Biochemist: What surface does this nanobody cover on its target, the DUF4443 domain-containing protein from Thermofilum?

Structural biologist: A patch of helices, strands and loops, where hydrophobic side chains lie among charges and exposed backbone. All structures and binding effects here are computed, not measured.

Biochemist: The target sequence is: MSTGSSKTYLSFLLFLYVSGGYVSRKTLSSELGLGEGVVRSHLRFLNERGLVRSVRAGNALTDSGRNGVRGLLEAMSAKRLGLAPAWELNAREAVYVLLHGYPPAENVVKLRDEAVREGADGAVIAVFDGGKFRLPPGGEDLCSYAPRLCGEVLGEAEEEDCLLVVFGERLGAAVKGLVGILLSEKAPWRPSLLESLELLLRS

The starting nanobody is: DVQLVESGGGVVQPGGSLRLSCVASGYTIGIDPVGWYRQAPGKEREKVAHIAFGGITSYADSAKGRFTISRDESKNTVYLQMNSLRPEDTAAYYCRALDIRRQVEYWGQGTLVTVSS

In silico complex, binder last:
């Protein structure tokens, strides 16, 4: 499976995962920036594998599809993926992932650039150190700036966990930005993530 | 270019009050976080207070109950009202703006506060 196909399928899966309910083909097309024919063919493929169900209300992950996404999260040592309270970051839409392990602070600019290349507005990275999510460059406590976001992840946080937040004008743009970061050539989880995705899509 | 200009520092007796001002240009007060930090001689710079998007405030323990951060968006200004001042509040006070989305910070030049008996 090509990297382009992997990005597209992962974007569908993660978008449906964080949305949590039924999403129309029209919405998927506009959110992910894909032609309606591309959306239909990808949904058919996922439906044939039992990962997506399609009804008149739209498309959603099945229980098997949701479990498949949890397996992808495990492949990258991700503890949690969800919607962020975007207003705390002065953003319209935001998605976050809590990872065990590290994109280091020196990678912040590169990861932000990866997200923007895919259509996001940017990304924020915080590292859990000494009982706090610390924001580069000064190491300030994220919770004093974004208490609701912090509250969603603080209870699961362990030393060296990394909170990655991607934001955009649309949720689909934020998700595509996140996928760009997760499939970056320098991401240490990339081989495991790609292998897990291939296995999921084969089943 | 972002510029932050502090004023209002001076010499005051213990128990007195001062109001610090920070006027911003090239940065919009009320959108991204702005705050006050201080550095006493021989000590590391420490947070005093900040005000973030949506008016969320945060205070260091040493400031709670005595200091109040506020802003006036029409004047693009952030204030620190300091009451019940103590000699240990003697420090250079700095305004800090944080562009949280770019993870970039800006600092003023500082204003000196001296609390002496």
């Amino acid at each position: 499976m090509s990297t382009g196909s992997s990005k597209t399928y992962l974007s569908f899966l993660l978008f449906l995962y964080v949305s949590g309910g039924y999403v129309s083909r029209k919405t998927l097309s506009s959110e992910l920036g894909l032609g309606e024919g591309v959306v239909r063919s990808h949904l058919r493929f996922l439906n044939e594998r039992g990962l997506v169900r399609s009804v008149r209300a739209g498309n959603a992950l099945t229980d098997s599809g949701r479990n498949g996404v949890r397996g992808l999260l495990e492949a990258m040592s991700a503890k949690r993926l969800g919607l962020a309270p975007a207003w705390e970051l002065n953003a319209r839409e935001a998605v976050y992932v809590l990872l065990h392990g590290y994109p280091p602070a020196e990678n912040v600019v590169k990861l932000r650039d990866e997200a923007v290349r895919e259509g996001a507005d940017g990304a924020v990275i915080a590292v859990f150190d000494g009982g706090k999510f610390r924001l580069p460059p000064g190491g300030e406590d994220l919770c004093s700036y974004a208490p609701r976001l912090c509250g969603e992840v603080l209870g699961e946080a362990e030393e060296e966990d990394c909170l990655l937040v991607v934001f955009g004008e649309r949720l689909g743009a934020a998700v595509k930005g996140l996928v760009g970061i997760l499939l970056s050539e320098k991401a240490p989880w990339r081989p495991s993530l790609l292998e897990s995705l291939e296995l999921l899509l084969r089943s | 270019d972002v510029q932050l200009v502090e004023s209002g520092g001076g010499v005051v007796q213990p128990g007195g009050s001062l109001r610090l001002s920070c006027v911003a240009s090239g940065y919009t007060i009320g959108i991204d976080p702005v705050g006050w930090y201080r550095q006493a001689p021989g000590k590391e710079r420490e947070k005093v207070a900040h005000i973030a998007f949506g008016g969320i405030t945060s205070y260091a323990d040493s400031a709670k109950g005595r200091f109040t951060i506020s802003r006036d968006e029409s004047k693009n200004t952030v204030y620190l009202q300091m009451n019940s001042l103590r000699p240990e509040d003697t420090a250079a006070y700095y305004c800090r703006a944080l562009d949280i989305r770019r993870q970039v910070e800006y600092w003023g030049q500082g204003t000196l506060v001296t609390v002496s008996s």

Numbering is sequential along each chain, not an antibody scheme. How does R101K/R102H, in CDR3, affect binding?

Structural biologist: Predicted binding is about the same, so the starting design remains our baseline. Binder Arg101 touches target Leu89, Asn90 and Phe167 and forms a salt bridge with Asp121; lysine keeps only Phe167. New backbone hydrogen bonds, from binder His102 and Ile31 to target Arg112 and Asn90 respectively, may compensate.

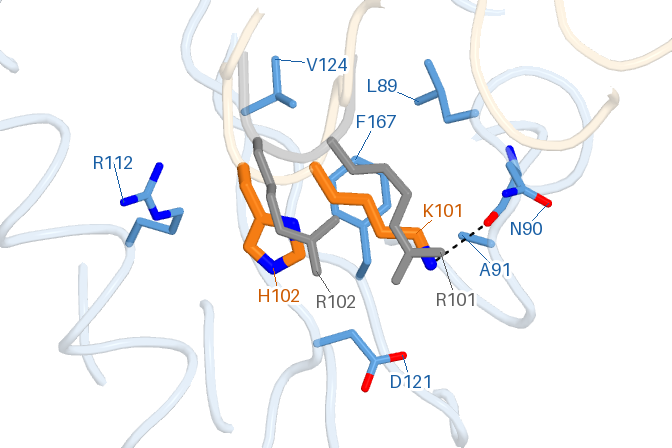
R101K/R102H near target Asn90, Arg112, Asp121 and Phe167, with old side chains gray, new ones orange and target residues blue. Here and below, any dashes link polar atoms that lie close in one sampled model; the discussion ignores those that don't recur across predictions.

Biochemist: Is the binder improved by H50M/S58N, in CDR2?

Structural biologist: It appears not; predicted binding is far worse. Binder His50 lies against target Ser144 and Tyr145 and hydrogen-bonds to the Ser144 backbone, while binder Ser58 only grazes Ser144. Methionine cannot make that bond, a plausible cause, but the candidate has no reliable bound structure to inspect.

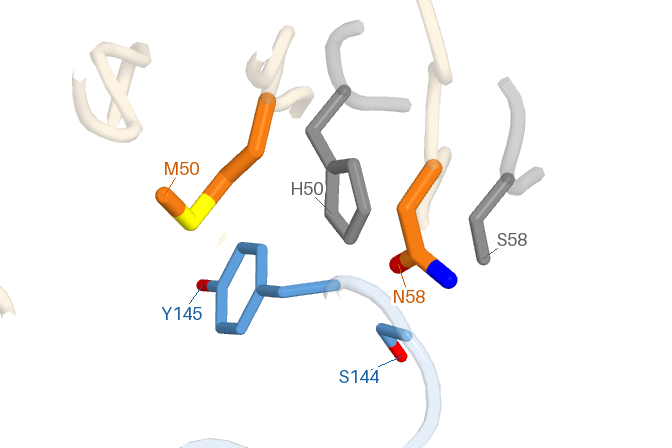
H50M/S58N beside target Ser144 and Tyr145.

Biochemist: Would I56V/L98R tighten or loosen the grip?

Structural biologist: Loosen it greatly, the prediction says. Binder Ile56 rests on target Pro147, and binder Leu98 on target Tyr145. Valine shortens one hydrophobic side chain and arginine replaces the other with a long, charged one; either could be responsible.

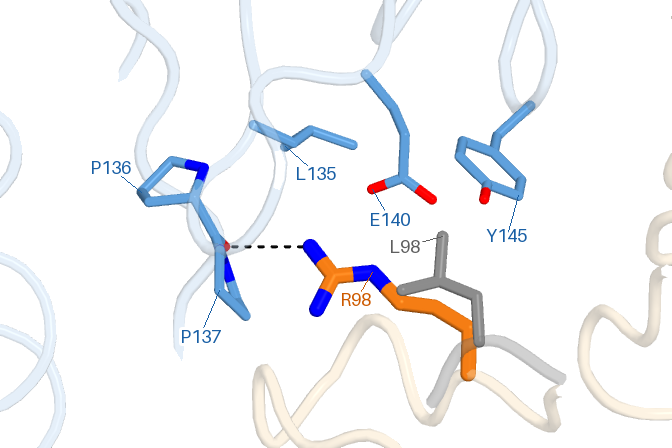
L98R near target Pro137, Glu140 and Tyr145.

Biochemist: My colleague thinks I100A/Q103E binds more poorly than the baseline. Do you agree?

Structural biologist: Yes, it is modelled as much weaker. Binder Ile100 nestles against target Leu89, Leu135 and Tyr145, which alanine would struggle to reach. Binder Gln103 hydrogen-bonds to target Arg112 and the backbones of Ile125 and Pro136. Glutamate lacks the amide that can donate to backbone carbonyls.

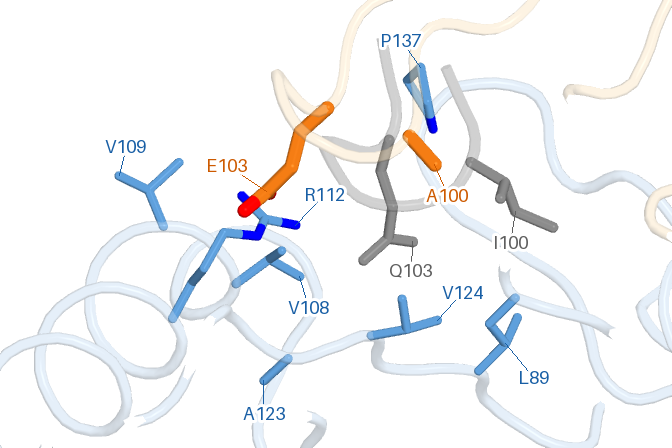
I100A/Q103E overlaid on the baseline pose, near target Leu89, Arg112 and Val124.

Biochemist: Characterise the effect of P33Y/Q103L.

Structural biologist: Strongly unfavourable for predicted binding. Binder Pro33, in CDR1, contacts target Tyr145, and tyrosine adds considerable bulk there. Leucine cannot reproduce the side-chain hydrogen bonds of binder Gln103. This candidate alone cannot separate the two effects.

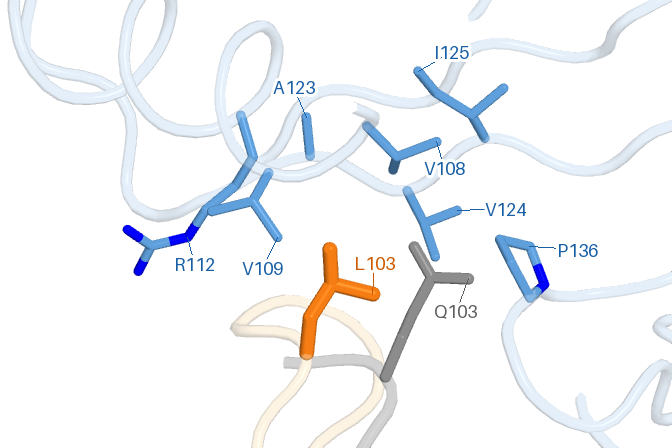
Q103L near target Arg112, Val124, Ile125 and Pro136.

Biochemist: Does R101K/Q103E improve the binder?

Structural biologist: No, computed binding falls sharply. Lysine at binder position 101 is tolerated alongside R102H, so suspicion falls on Glu103, which would put a negative charge near the target's backbone carbonyls.

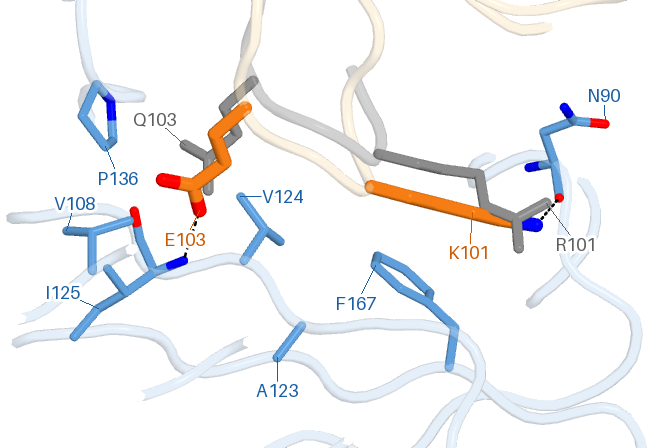
R101K/Q103E near target Asn90, Ile125, Pro136 and Phe167.

Biochemist: Would P33Y/R101N tighten or loosen the hold?

Structural biologist: Tighten it, by prediction, and this becomes the baseline. Binder Tyr33 retains the contact with target Tyr145 and adds a hydrogen bond to the Glu88 backbone. Binder Asn101 gives up the salt bridge but hydrogen-bonds to the target's Asp121 backbone, makes a backbone hydrogen bond with Arg112 and still touches Phe167.

Elsewhere, binder Ala52 meets target Tyr145, while binder Ile100 loses its packing. Neither mutation earns sole credit, but with tyrosine accommodated here, Q103L looks the likelier problem in P33Y/Q103L.

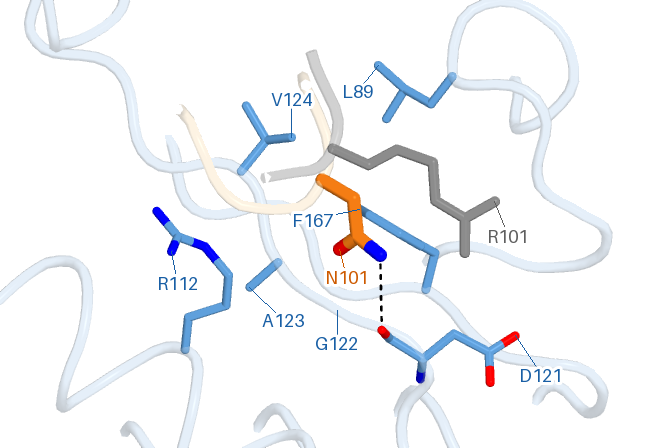
R101N near target Arg112, Asp121 and Phe167.

Biochemist: Is my colleague justified in expecting D32K/Y33W to bind more poorly than this baseline?

Structural biologist: Yes, far more poorly in the model. Binder Asp32 hydrogen-bonds to target Asn90, and lysine reverses its charge. Tryptophan is bulkier than binder Tyr33 and lacks its hydroxyl, so both bonds to this target loop may be disrupted.

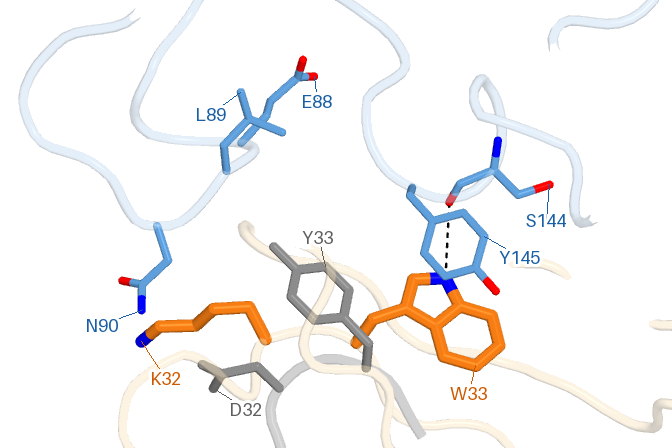
D32K/Y33W near target Glu88, Asn90 and Tyr145.

Biochemist: What is the effect of Y33F/S58G?

Structural biologist: Predicted binding suffers badly. Phenylalanine keeps the ring of binder Tyr33 but removes the hydroxyl that presumably bonds to the target's Glu88 backbone. That is tempting as an explanation, since binder Ser58 has little contact, but glycine could also make CDR2 too flexible.

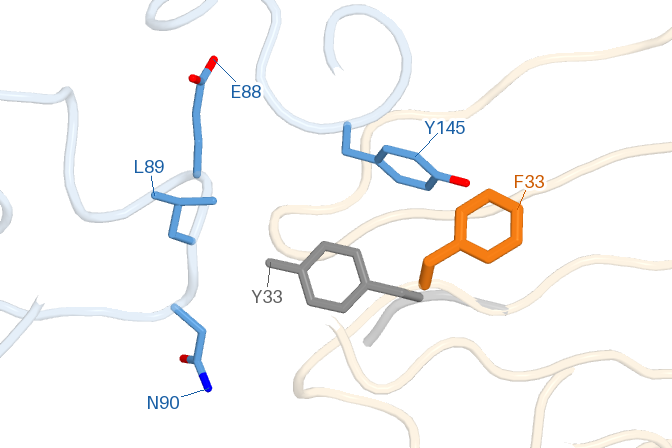
Y33F beside target Glu88 and Tyr145.

Biochemist: Is N101E/Q103K an improvement?

Structural biologist: It appears not; modelled binding is much worse. Replacing binder Asn101 with glutamate brings a like charge toward target Asp121. Binder Gln103 now lies against target Val108, Val124 and Ile125, a hydrophobic setting that probably suits lysine's charge poorly.

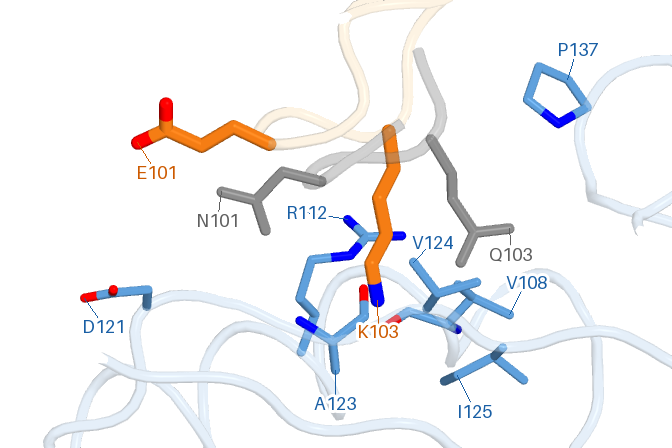
N101E/Q103K overlaid on the baseline pose, near target Val108, Arg112, Asp121 and Val124.

Biochemist: And I56V/N101S, tighter or looser?

Structural biologist: Much looser, as computed. Binder Ile56 spans target Trp87 and Pro147, while binder Asn101 reaches target Asp121 and Phe167. Both replacements are smaller and may fall short. Both candidates containing I56V fare badly, though neither isolates it.

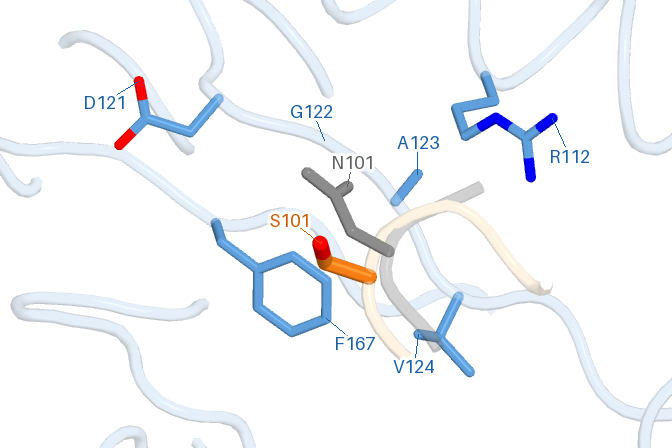
N101S near target Arg112, Asp121 and Phe167.

Biochemist: My colleague suspects F53I/R96K weakens binding. Your opinion?

Structural biologist: Predicted binding is comparable, and the baseline stays. Binder Phe53 leans on target Trp87 and Asn90; isoleucine meets Glu88 and Asn90 instead. Lysine preserves binder Arg96's salt bridge to target Glu140 but loses its hydrogen bond to Tyr145. Keeping the hydrophobicity and the charge seems sufficient here.

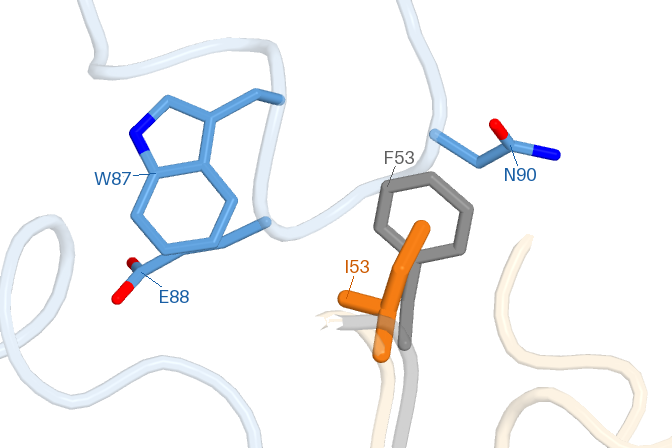
F53I beside target Trp87, Glu88 and Asn90.

Biochemist: How would you characterise R96H/V104N?

Structural biologist: Favourable: predicted binding improves, and both mutations join the baseline. Binder His96 rests against target Glu140, while the binder's framework Lys47 takes over the salt bridge from Arg96. Binder position 104 only skims target Pro137 as valine, and Pro136 and Pro137 as asparagine. The rearrangement around Glu140 may help, but binder Gln103 loses its bonds to the target's Ile125 and Pro136 backbones, so the contacts do not fully explain the gain.

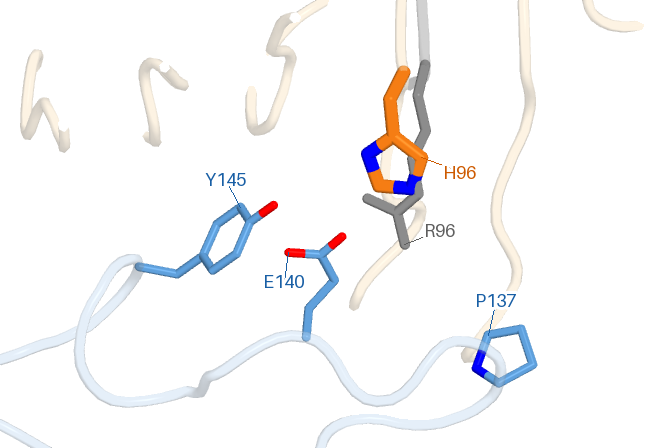
R96H near target Pro137, Glu140 and Tyr145.

Biochemist: Is the binder improved by L98V/E105Q?

Structural biologist: No, expected binding drops steeply. Binder Leu98 contacts target Glu140 and Tyr145, and valine may be too short for them. Binder Glu105 sits on target Pro137, close to the like charge of Glu140. Glutamine should ease that repulsion, so I tentatively suspect L98V.

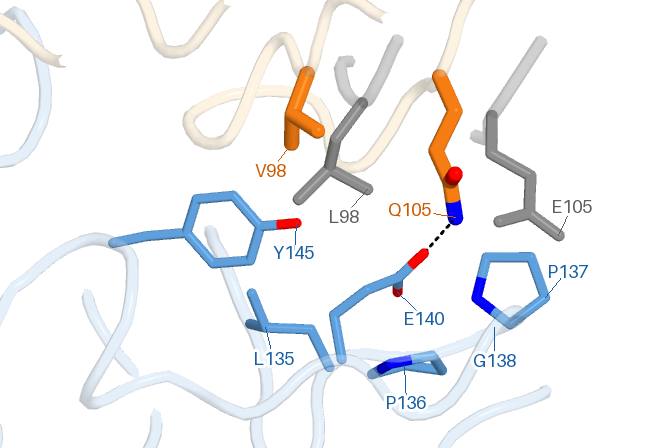
L98V/E105Q near target Pro137, Glu140 and Tyr145.

Biochemist: Would I100V/Q103E tighten or loosen the grip?

Structural biologist: Loosen it greatly, according to the prediction. Binder Ile100 now only brushes the target, whereas binder Gln103 touches target Pro136 and hydrogen-bonds to the Ala123 backbone. Losing that amide is the likelier cause, consistent with the other Q103E candidates.

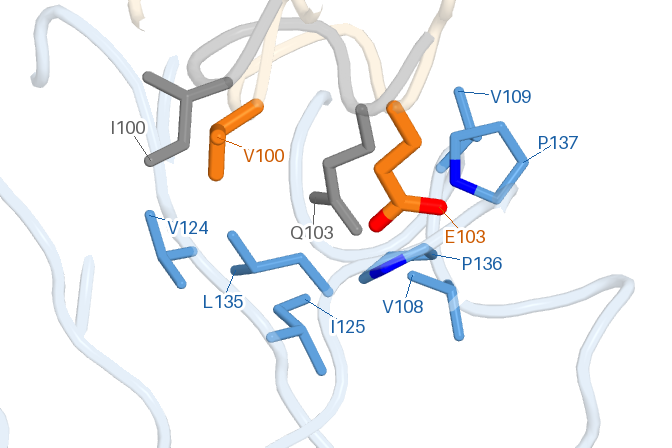
I100V/Q103E overlaid on the baseline pose, near target Val124, Ile125, Leu135 and Pro136.

Biochemist: Which design is best overall?

Structural biologist: The one carrying P33Y/R96H/R101N/V104N, with a confidently modelled interface and far better predicted binding than the start. Its sequence is: DVQLVESGGGVVQPGGSLRLSCVASGYTIGIDYVGWYRQAPGKEREKVAHIAFGGITSYADSAKGRFTISRDESKNTVYLQMNSLRPEDTAAYYCHALDINRQNEYWGQGTLVTVSS

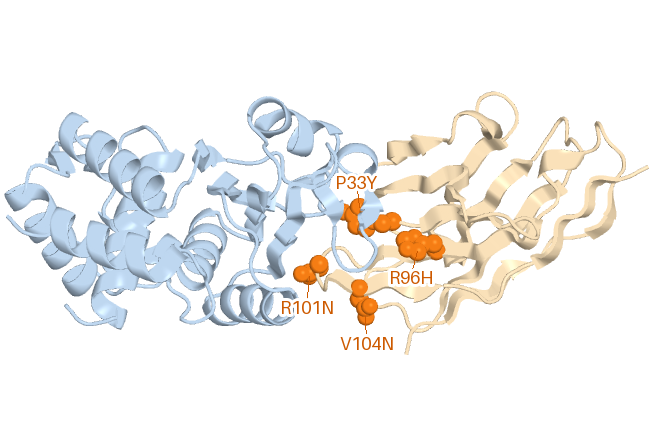
The final complex, with the target pale blue, the binder pale orange and mutated side chains as orange spheres.

Biochemist: So what does this target want from a binder?

Structural biologist: The predictions favor surrounding target Tyr145 with rings and hydrophobic side chains: binder Tyr33, His50, Ala52 and Leu98. Target Glu140 takes a hydrogen bond from binder Tyr37, a positive charge from Lys47 and packing from His96. Hydrophobic binder residues 53 and 56 cover the target around Trp87 and Pro147, with some latitude at 53.

They also favor neutral polar groups that reach the target's backbone, at binder Tyr33, His50, Asn101 and Gln103. They argue against shortening binder Ile56 or Leu98, putting a charge at 98, or replacing Gln103 with glutamate, lysine or leucine. Because the mutations come in pairs, each single-position preference remains an inference.